The site on this target, a lipocalin-like domain-containing protein from Pseudomonadota, posed a problem of mixed chemistry. Aliphatic and aromatic side chains on its strands and a neighbouring helix lay among charged and amide groups. A binder had to cover the greasy surface while accommodating the polar groups around it. All structures and binding effects described here were predicted by computation, and none was measured.

Target sequence: MTLVGAWLVDETDELALARLGNVLLEFDESGGLRYTIREHDKRQIINLRYRVEGSTIVTDQPSAPQVERTQFSFAEDGVLTLAFGGIPYRFVRAPGS

Starting binder, a 124-residue nanobody (VHH): DVQLVESGGGLVHPGGSLRLSCAASGRTASLKVMGWFRQAPGKDREFVAAIRLSGGDTYYADSVQGRFTISRDNDKNSVYLQMNSLKPEDTAVYYCAAHEFWFLSPHAEGYDYWGRGTQVTVSS

Predicted structure:
Amino acid sequence: MTLVGAWLVDETDELALARLGNVLLEFDESGGLRYTIREHDKRQIINLRYRVEGSTIVTDQPSAPQVERTQFSFAEDGVLTLAFGGIPYRFVRAPGS
Amino acid sequence: DVQLVESGGGLVHPGGSLRLSCAASGRTASLKVMGWFRQAPGKDREFVAAIRLSGGDTYYADSVQGRFTISRDNDKNSVYLQMNSLKPEDTAVYYCAAHEFWFLSPHAEGYDYWGRGTQVTVSS
Repeated sequence: MTLVGAWLVDETDELALARLGNVLLEFDESGGLRYTIREHDKRQIINLRYRVEGSTIVTDQPSAPQVERTQFSFAEDGVLTLAFGGIPYRFVRAPGS
Repeated sequence: DVQLVESGGGLVHPGGSLRLSCAASGRTASLKVMGWFRQAPGKDREFVAAIRLSGGDTYYADSVQGRFTISRDNDKNSVYLQMNSLKPEDTAVYYCAAHEFWFLSPHAEGYDYWGRGTQVTVSS
């Protein structure tokens, strides 16, 4: 299993939808992470850098000293789980990705 | 612990401007996102704007896009909401909100810390 590709919030994860909303995550092979907020007709893209350290995604922005660490795992069904504040949120691969 | 204190609300005529401030105190180094919500009488709380503290990325509700500007001053642990071209529909209590993860969220459920609010009244 690999992070590379596109991921959507799992529609069956009611907490993730309520807290995060309609989010698309795109991890590329070169350490780029695009986070897209998709609400109604509006889309906003935020570009981050990422690297993987064991079961942790480490993200930052080159212009800022702050680093965010996110625990992740893959379920047997291919679902990506990201933990924020110790709370797991489920993501599924986007169609065609 | 984190405390958020809003200021800058008041009464203004339609077409006028106000600038809201929100000062964060306590364990502020953990905060990644701050934003503004508002609630009018008899209505649900609605998202207004949010900003990522480290990168400065912003996100606005459609209803305020082009009229409101969110900004930050990390040295003062503060965020601001410049509200221009105010309309009677903007009348509400405005709440500052924050959370500790890097996702911008337009949903109130995504925010863990809240201020007590500041009243904005737009009337002729």

Numbering runs sequentially along each chain, with no antibody scheme. Mutations always refer to the binder. Each step was compared with the parent sequence, the best design up to that point.

In the starting model, the binder's CDR3 laid F101, W102, F103 and L104 across a hydrophobic patch that included target L20, Y35, I37, I46 and F84. CDR2 met target Q44, I46 and Q61.

## Step 1: R52A+E100R

R52A+E100R ranked far worse than the parent sequence. In CDR2, R52 had rested against target I46 and hydrogen-bonded to target Q61, whereas alanine only grazed Q61. Position 100 in CDR3 had no lasting contact before or after, so the shortened residue 52 was the likelier cause.

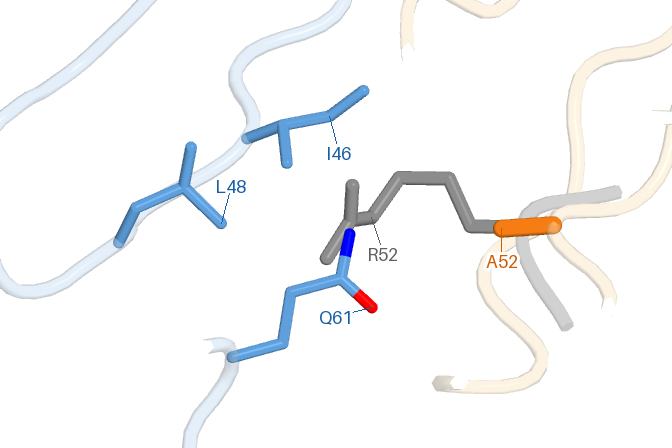
R52A near target I46, L48 and Q61, with the old side chain in gray, the new one in orange and target residues in blue. Only one of the repeated predictions is pictured each time, with dashes for its possible hydrogen bonds; some don't hold up in repeat predictions, and the text doesn't count them.

## Step 2: R52G+E100Q

With R52G+E100Q, the design ranked worse. Glycine gave up arginine's contacts with target I46 and Q61, and Q100 stayed uninvolved. This again suggested a need for reach at 52, though the contacts did not explain why the drop was smaller than in step 1.

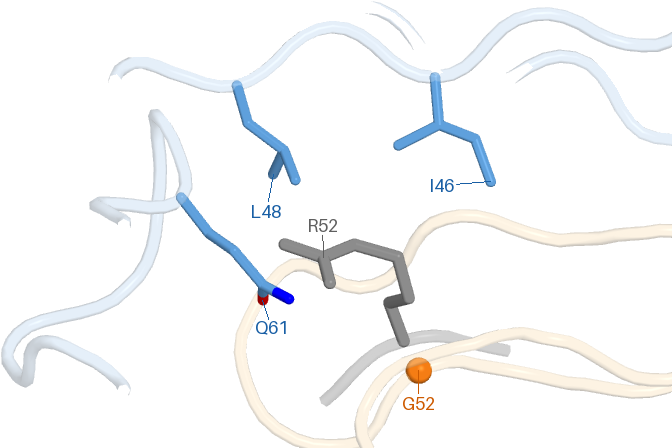
R52G beside target I46, L48 and Q61.

## Step 3: R52I+H107G

The pair R52I+H107G ranked far worse. No reliable placement of the binder emerged, so new contacts could not be read. Isoleucine could not supply arginine's hydrogen bond to target Q61. Glycine removed the CDR3 ring that had touched target A18 and G21 and bonded to E39. Either loss might have mattered.

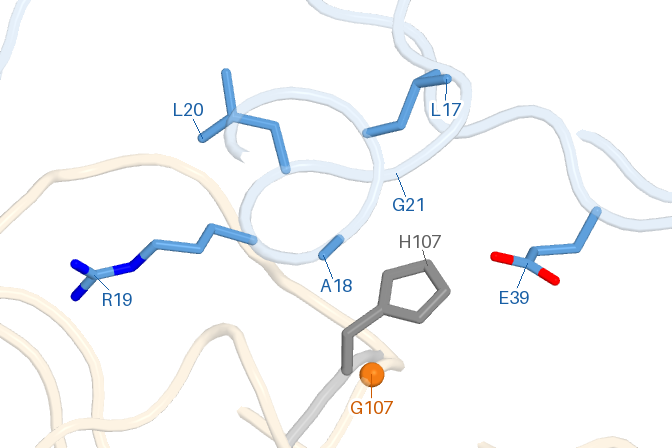
H107G with target A18, G21, E39 and their neighbours.

## Step 4: F101K+D112N

F101K+D112N ranked about level with the parent sequence and was not kept. Lysine touched target L20 and F84 as phenylalanine had, plausibly through its methylene chain. N112 lost the salt bridge to target R19, while binder D62 gained one to target K42. An aromatic ring at 101 appeared dispensable.

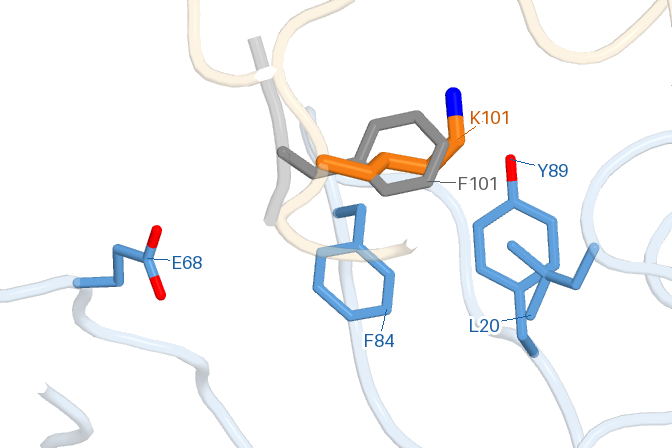
F101K among target L20, E68, F84 and Y89.

## Step 5: F103S+L104P

Introducing F103S+L104P gave a design that ranked far worse. F103 had nestled among target L20, L25, Y35, F84 and F91, but serine reached only Y35. Proline, which has no backbone NH, kept L104's contact with target I46 but lost I37 and the main-chain hydrogen bond to Y35. Both mutations probably eroded the centre of the interface.

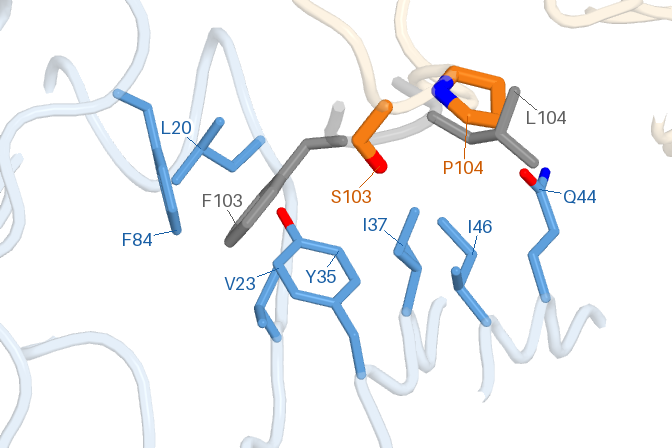
F103S+L104P with target L20, Y35, I37, I46 and F84.

## Step 6: R52T+F101R

The R52T+F101R variant ranked far worse. Threonine still hydrogen-bonded to target Q61 but no longer covered I46. R101 retained target F84 while bringing its positive charge close to target R19, and binder D112 lost its salt bridge to that residue. Repulsion may have contributed, but lysine at 101 had been tolerated, and every replacement of R52 had accompanied a decline.

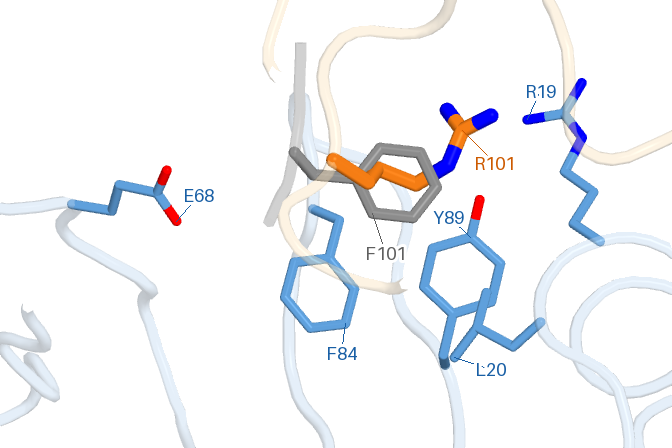
F101R near target R19, L20 and F84.

## Step 7: Y59R+F103S

Y59R+F103S ranked worse. In CDR2, Y59 had lain against target I37, K42 and Q44, whereas arginine only brushed E39 and H40. S103 touched just target L20. The binder shifted, and R52 left target I46 and Q61 for Q44. The two aromatic rings may have helped hold the original orientation.

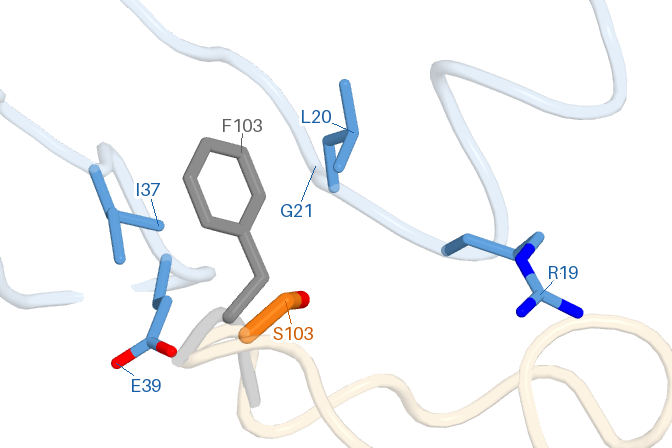
F103S with target R19, L20, G21, I37 and E39, the old binder overlaid on the new pose.

## Step 8: F103A+P106Y

Combining F103A+P106Y left the design ranking worse. Of the hydrophobic cluster around F103, alanine reached only target Y35. Y106 touched target I37 in place of proline's contact with E39, and binder T58 and Y60 lost backbone hydrogen bonds to target Q44 and K42. As with serine, a small residue at 103 probably left the patch underfilled.

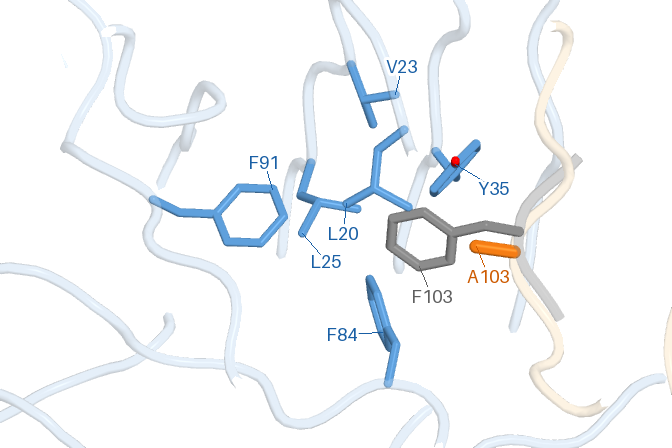
F103A facing target L20, L25, Y35, F84 and F91.

## Step 9: L31I+E100Y

For L31I+E100Y the ranking was essentially unchanged, and the starting design remained the parent sequence. Residue 31 in CDR1 stayed off the target. Unlike glutamate, Y100 reached target F84 and G85 and hydrogen-bonded to R19 and the F84 backbone. Binder R52 and H107 meanwhile lost contact with target I46 and G21, respectively, which may have offset the gains.

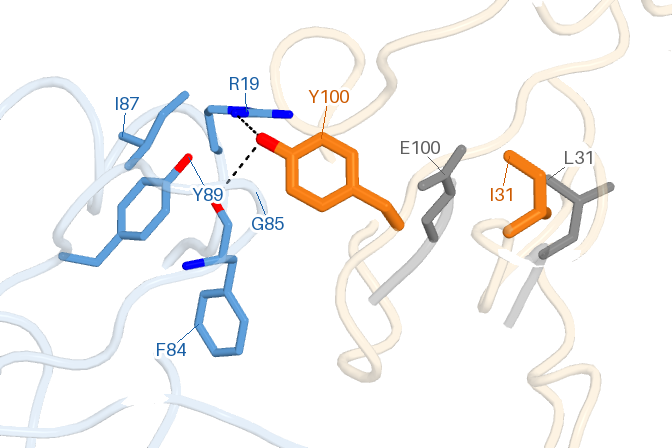
L31I+E100Y with target R19, F84, G85, I87 and Y89.

## Step 10: D57L+G110D

D57L+G110D ranked far worse. The binder's position was too uncertain to assign contacts. D57 in CDR2 had touched target I46 and hydrogen-bonded to Q61, a bond that a leucine side chain could not make. G110 in CDR3 had only skimmed target R19. Aspartate there might have crowded or strained the loop, but the two effects could not be separated.

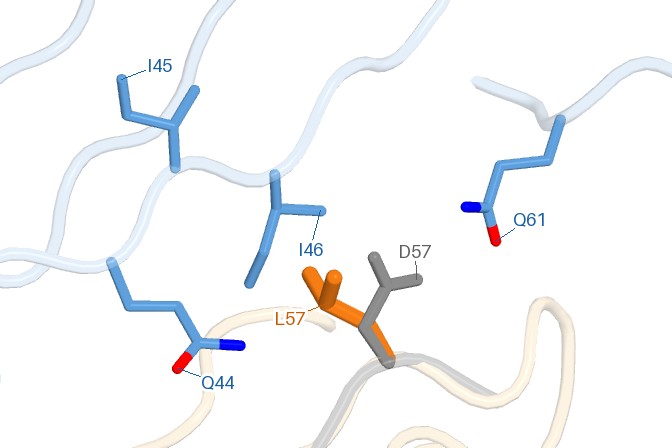
D57L near target Q44, I45, I46 and Q61, the variant overlaid on the earlier design's pose.

## Step 11: P106R+H107N

After P106R+H107N, the design ranked worse. R106 touched target E39 as proline had, without forming a salt bridge. N107 traded histidine's contacts for a hydrogen bond to the target A18 backbone, and binder E109 lost its main-chain bond to target R19. Reduced coverage at 107 or a loop loosened by losing proline could have been responsible.

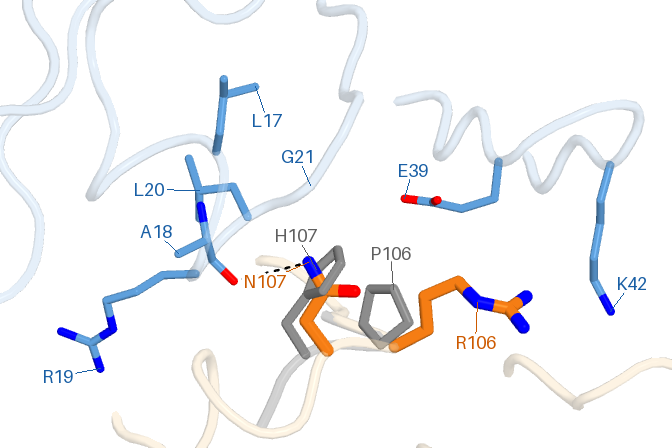
P106R+H107N beside target A18, R19, G21, E39 and K42.

## Step 12: D57W+H107M

The D57W+H107M design ranked far worse. Tryptophan touched target I46 and Q61 without aspartate's hydrogen bond, and binder R52 and G55 lost their respective contacts with those residues. M107 lay along target A18, R19 and G21 but no longer bonded to E39. Together with step 10, this suggested that position 57 suited a small polar residue.

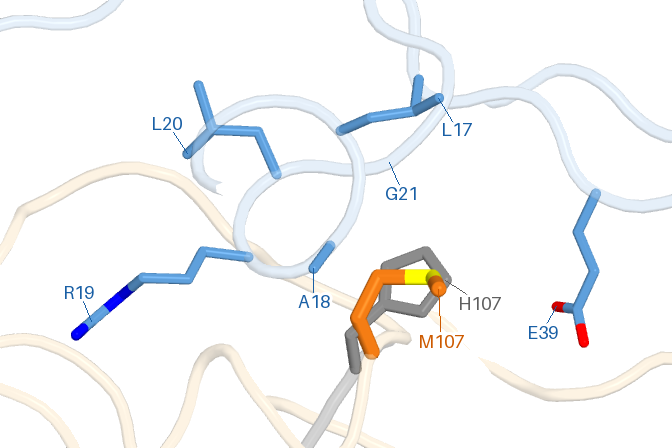
H107M with target A18, R19, G21 and E39.

## Step 13: F101Q+S105T

F101Q+S105T ranked better and became the parent sequence. Glutamine gave up target L20 but stayed against F84 and added a hydrogen bond to the G85 backbone. T105 preserved serine's bond to the target R19 backbone. The new polar contact was a plausible source of the gain, which came even as binder F103 lost touch with target L25, but neither mutation was tested alone.

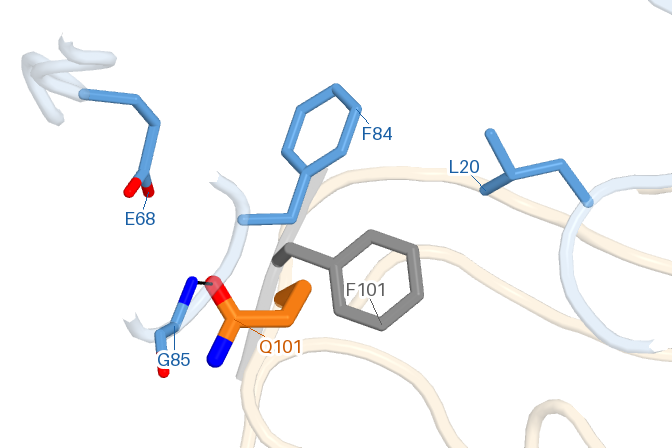
F101Q among target L20, E68, F84 and G85.

## Step 14: V33T+H107K

Adding V33T+H107K produced a design that ranked better, and both were carried forward. Residue 33 in CDR1 made no persistent contact in either form. Lysine dropped histidine's bond to target E39 and stretched along A18, R19 and G21. Binder T105 now also touched target L20 and hydrogen-bonded to its backbone, suggesting a better-seated loop. Methionine at 107 had made similar contacts in step 12, so these alone did not explain the gain, although that variant had also carried D57W.

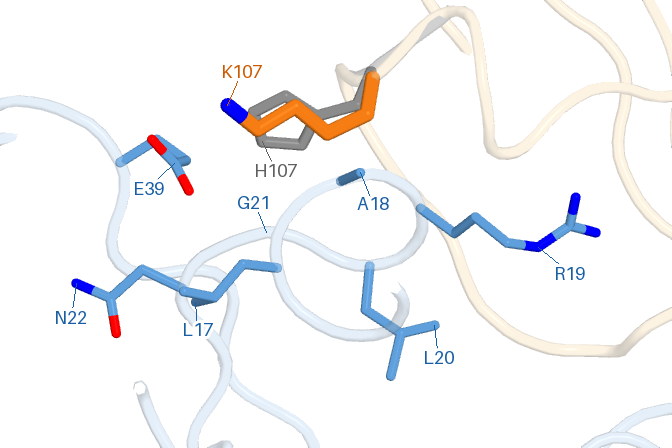
H107K alongside target A18, R19, L20, G21 and E39.

## Step 15: K32P+T105S

K32P+T105S ranked worse than the new parent sequence. Proline in CDR1 lost lysine's contact with target E68. Serine kept the bond to the target R19 backbone but lost both interactions with L20. Threonine's methyl group may have helped seat the loop, though the proline could equally have caused the decline.

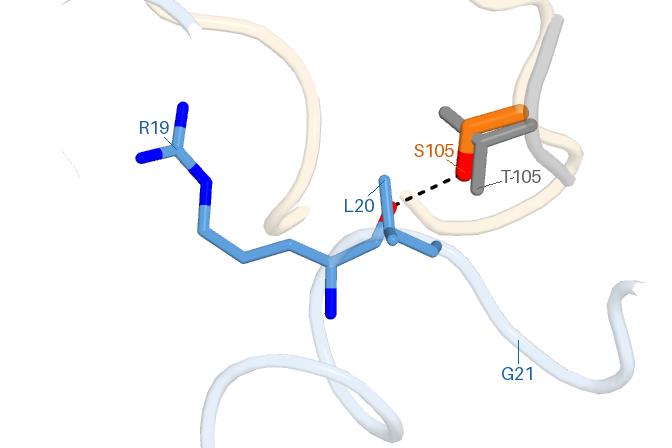
T105S next to target R19, L20 and G21.

## Step 16: L104G+E109Q

With L104G+E109Q in place, the design ranked far worse. Glycine retained the backbone hydrogen bond to target Y35 but left I37 and I46 without leucine's cover. Q109 kept glutamate's contact with target A18 and its main-chain bond to R19. The lost hydrophobic bulk at 104, perhaps with added flexibility, was the more likely cause.

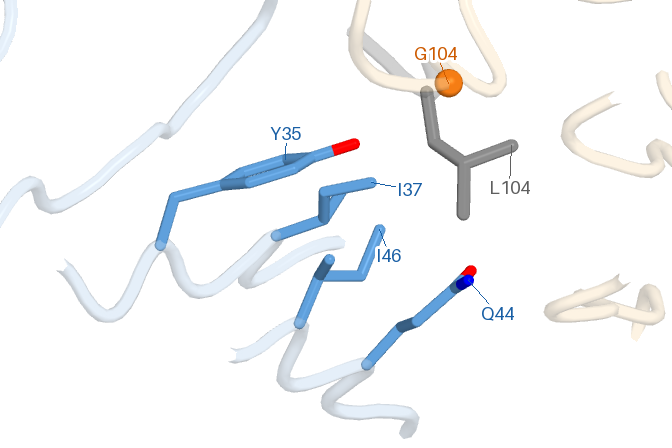
L104G facing target Y35, I37, Q44 and I46.

## Step 17: K32R+F103Y

K32R+F103Y ranked better and was retained. Where lysine had merely touched target E68, arginine formed a salt bridge with it and also reached Q66. Tyrosine preserved phenylalanine's contacts with target L20, Y35 and F84. Elsewhere, binder S54 gained a bond to the target A64 backbone, while binder L104 lost target I37. The salt bridge offered the clearest explanation, though it was not isolated.

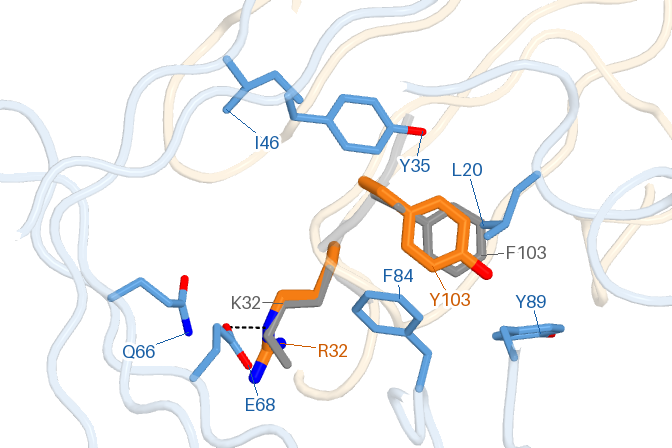
K32R+F103Y with target L20, Y35, Q66, E68 and F84.

## The resulting design

The best design carried K32R+V33T+F101Q+F103Y+S105T+H107K. It ranked far better than the start, and its interface was predicted with confidence.

Final sequence: DVQLVESGGGLVHPGGSLRLSCAASGRTASLRTMGWFRQAPGKDREFVAAIRLSGGDTYYADSVQGRFTISRDNDKNSVYLQMNSLKPEDTAVYYCAAHEQWYLTPKAEGYDYWGRGTQVTVSS

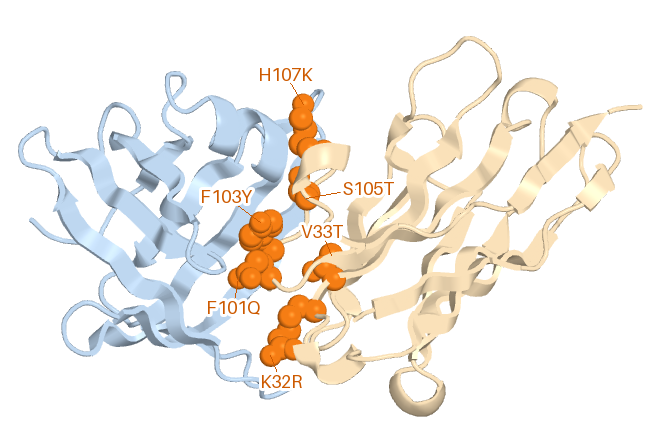
The final complex, with the target in pale blue, the binder in pale orange and side chains that differ from the start as orange spheres.

## What this target wanted from a binder

The predictions favored large hydrophobic CDR3 residues at the centre: an aromatic at 103 against target L20, Y35 and F84, and leucine at 104 against target I46. Binder W102 also covered much of this patch, but was never varied. In CDR2, they favored keeping R52 and D57, both touching target I46 and hydrogen-bonding to Q61, and Y59 over target I37 and Q44.

Around that core, the preferred side chains combined close contact with polar character. R32 paired with target E68, Q101 bonded to the target G85 backbone, T105 engaged the backbone of target R19 and L20, and K107 lay along target A18, R19 and G21.

The predictions disfavored shortening R52, putting bulky hydrophobes at 57, shrinking 103 or 104, and possibly placing arginine at 101 near target R19. Extra contacts from position 100 brought no net gain. Because mutations always came in pairs, these preferences remained inferences, firmest where different substitutions at one position pointed the same way.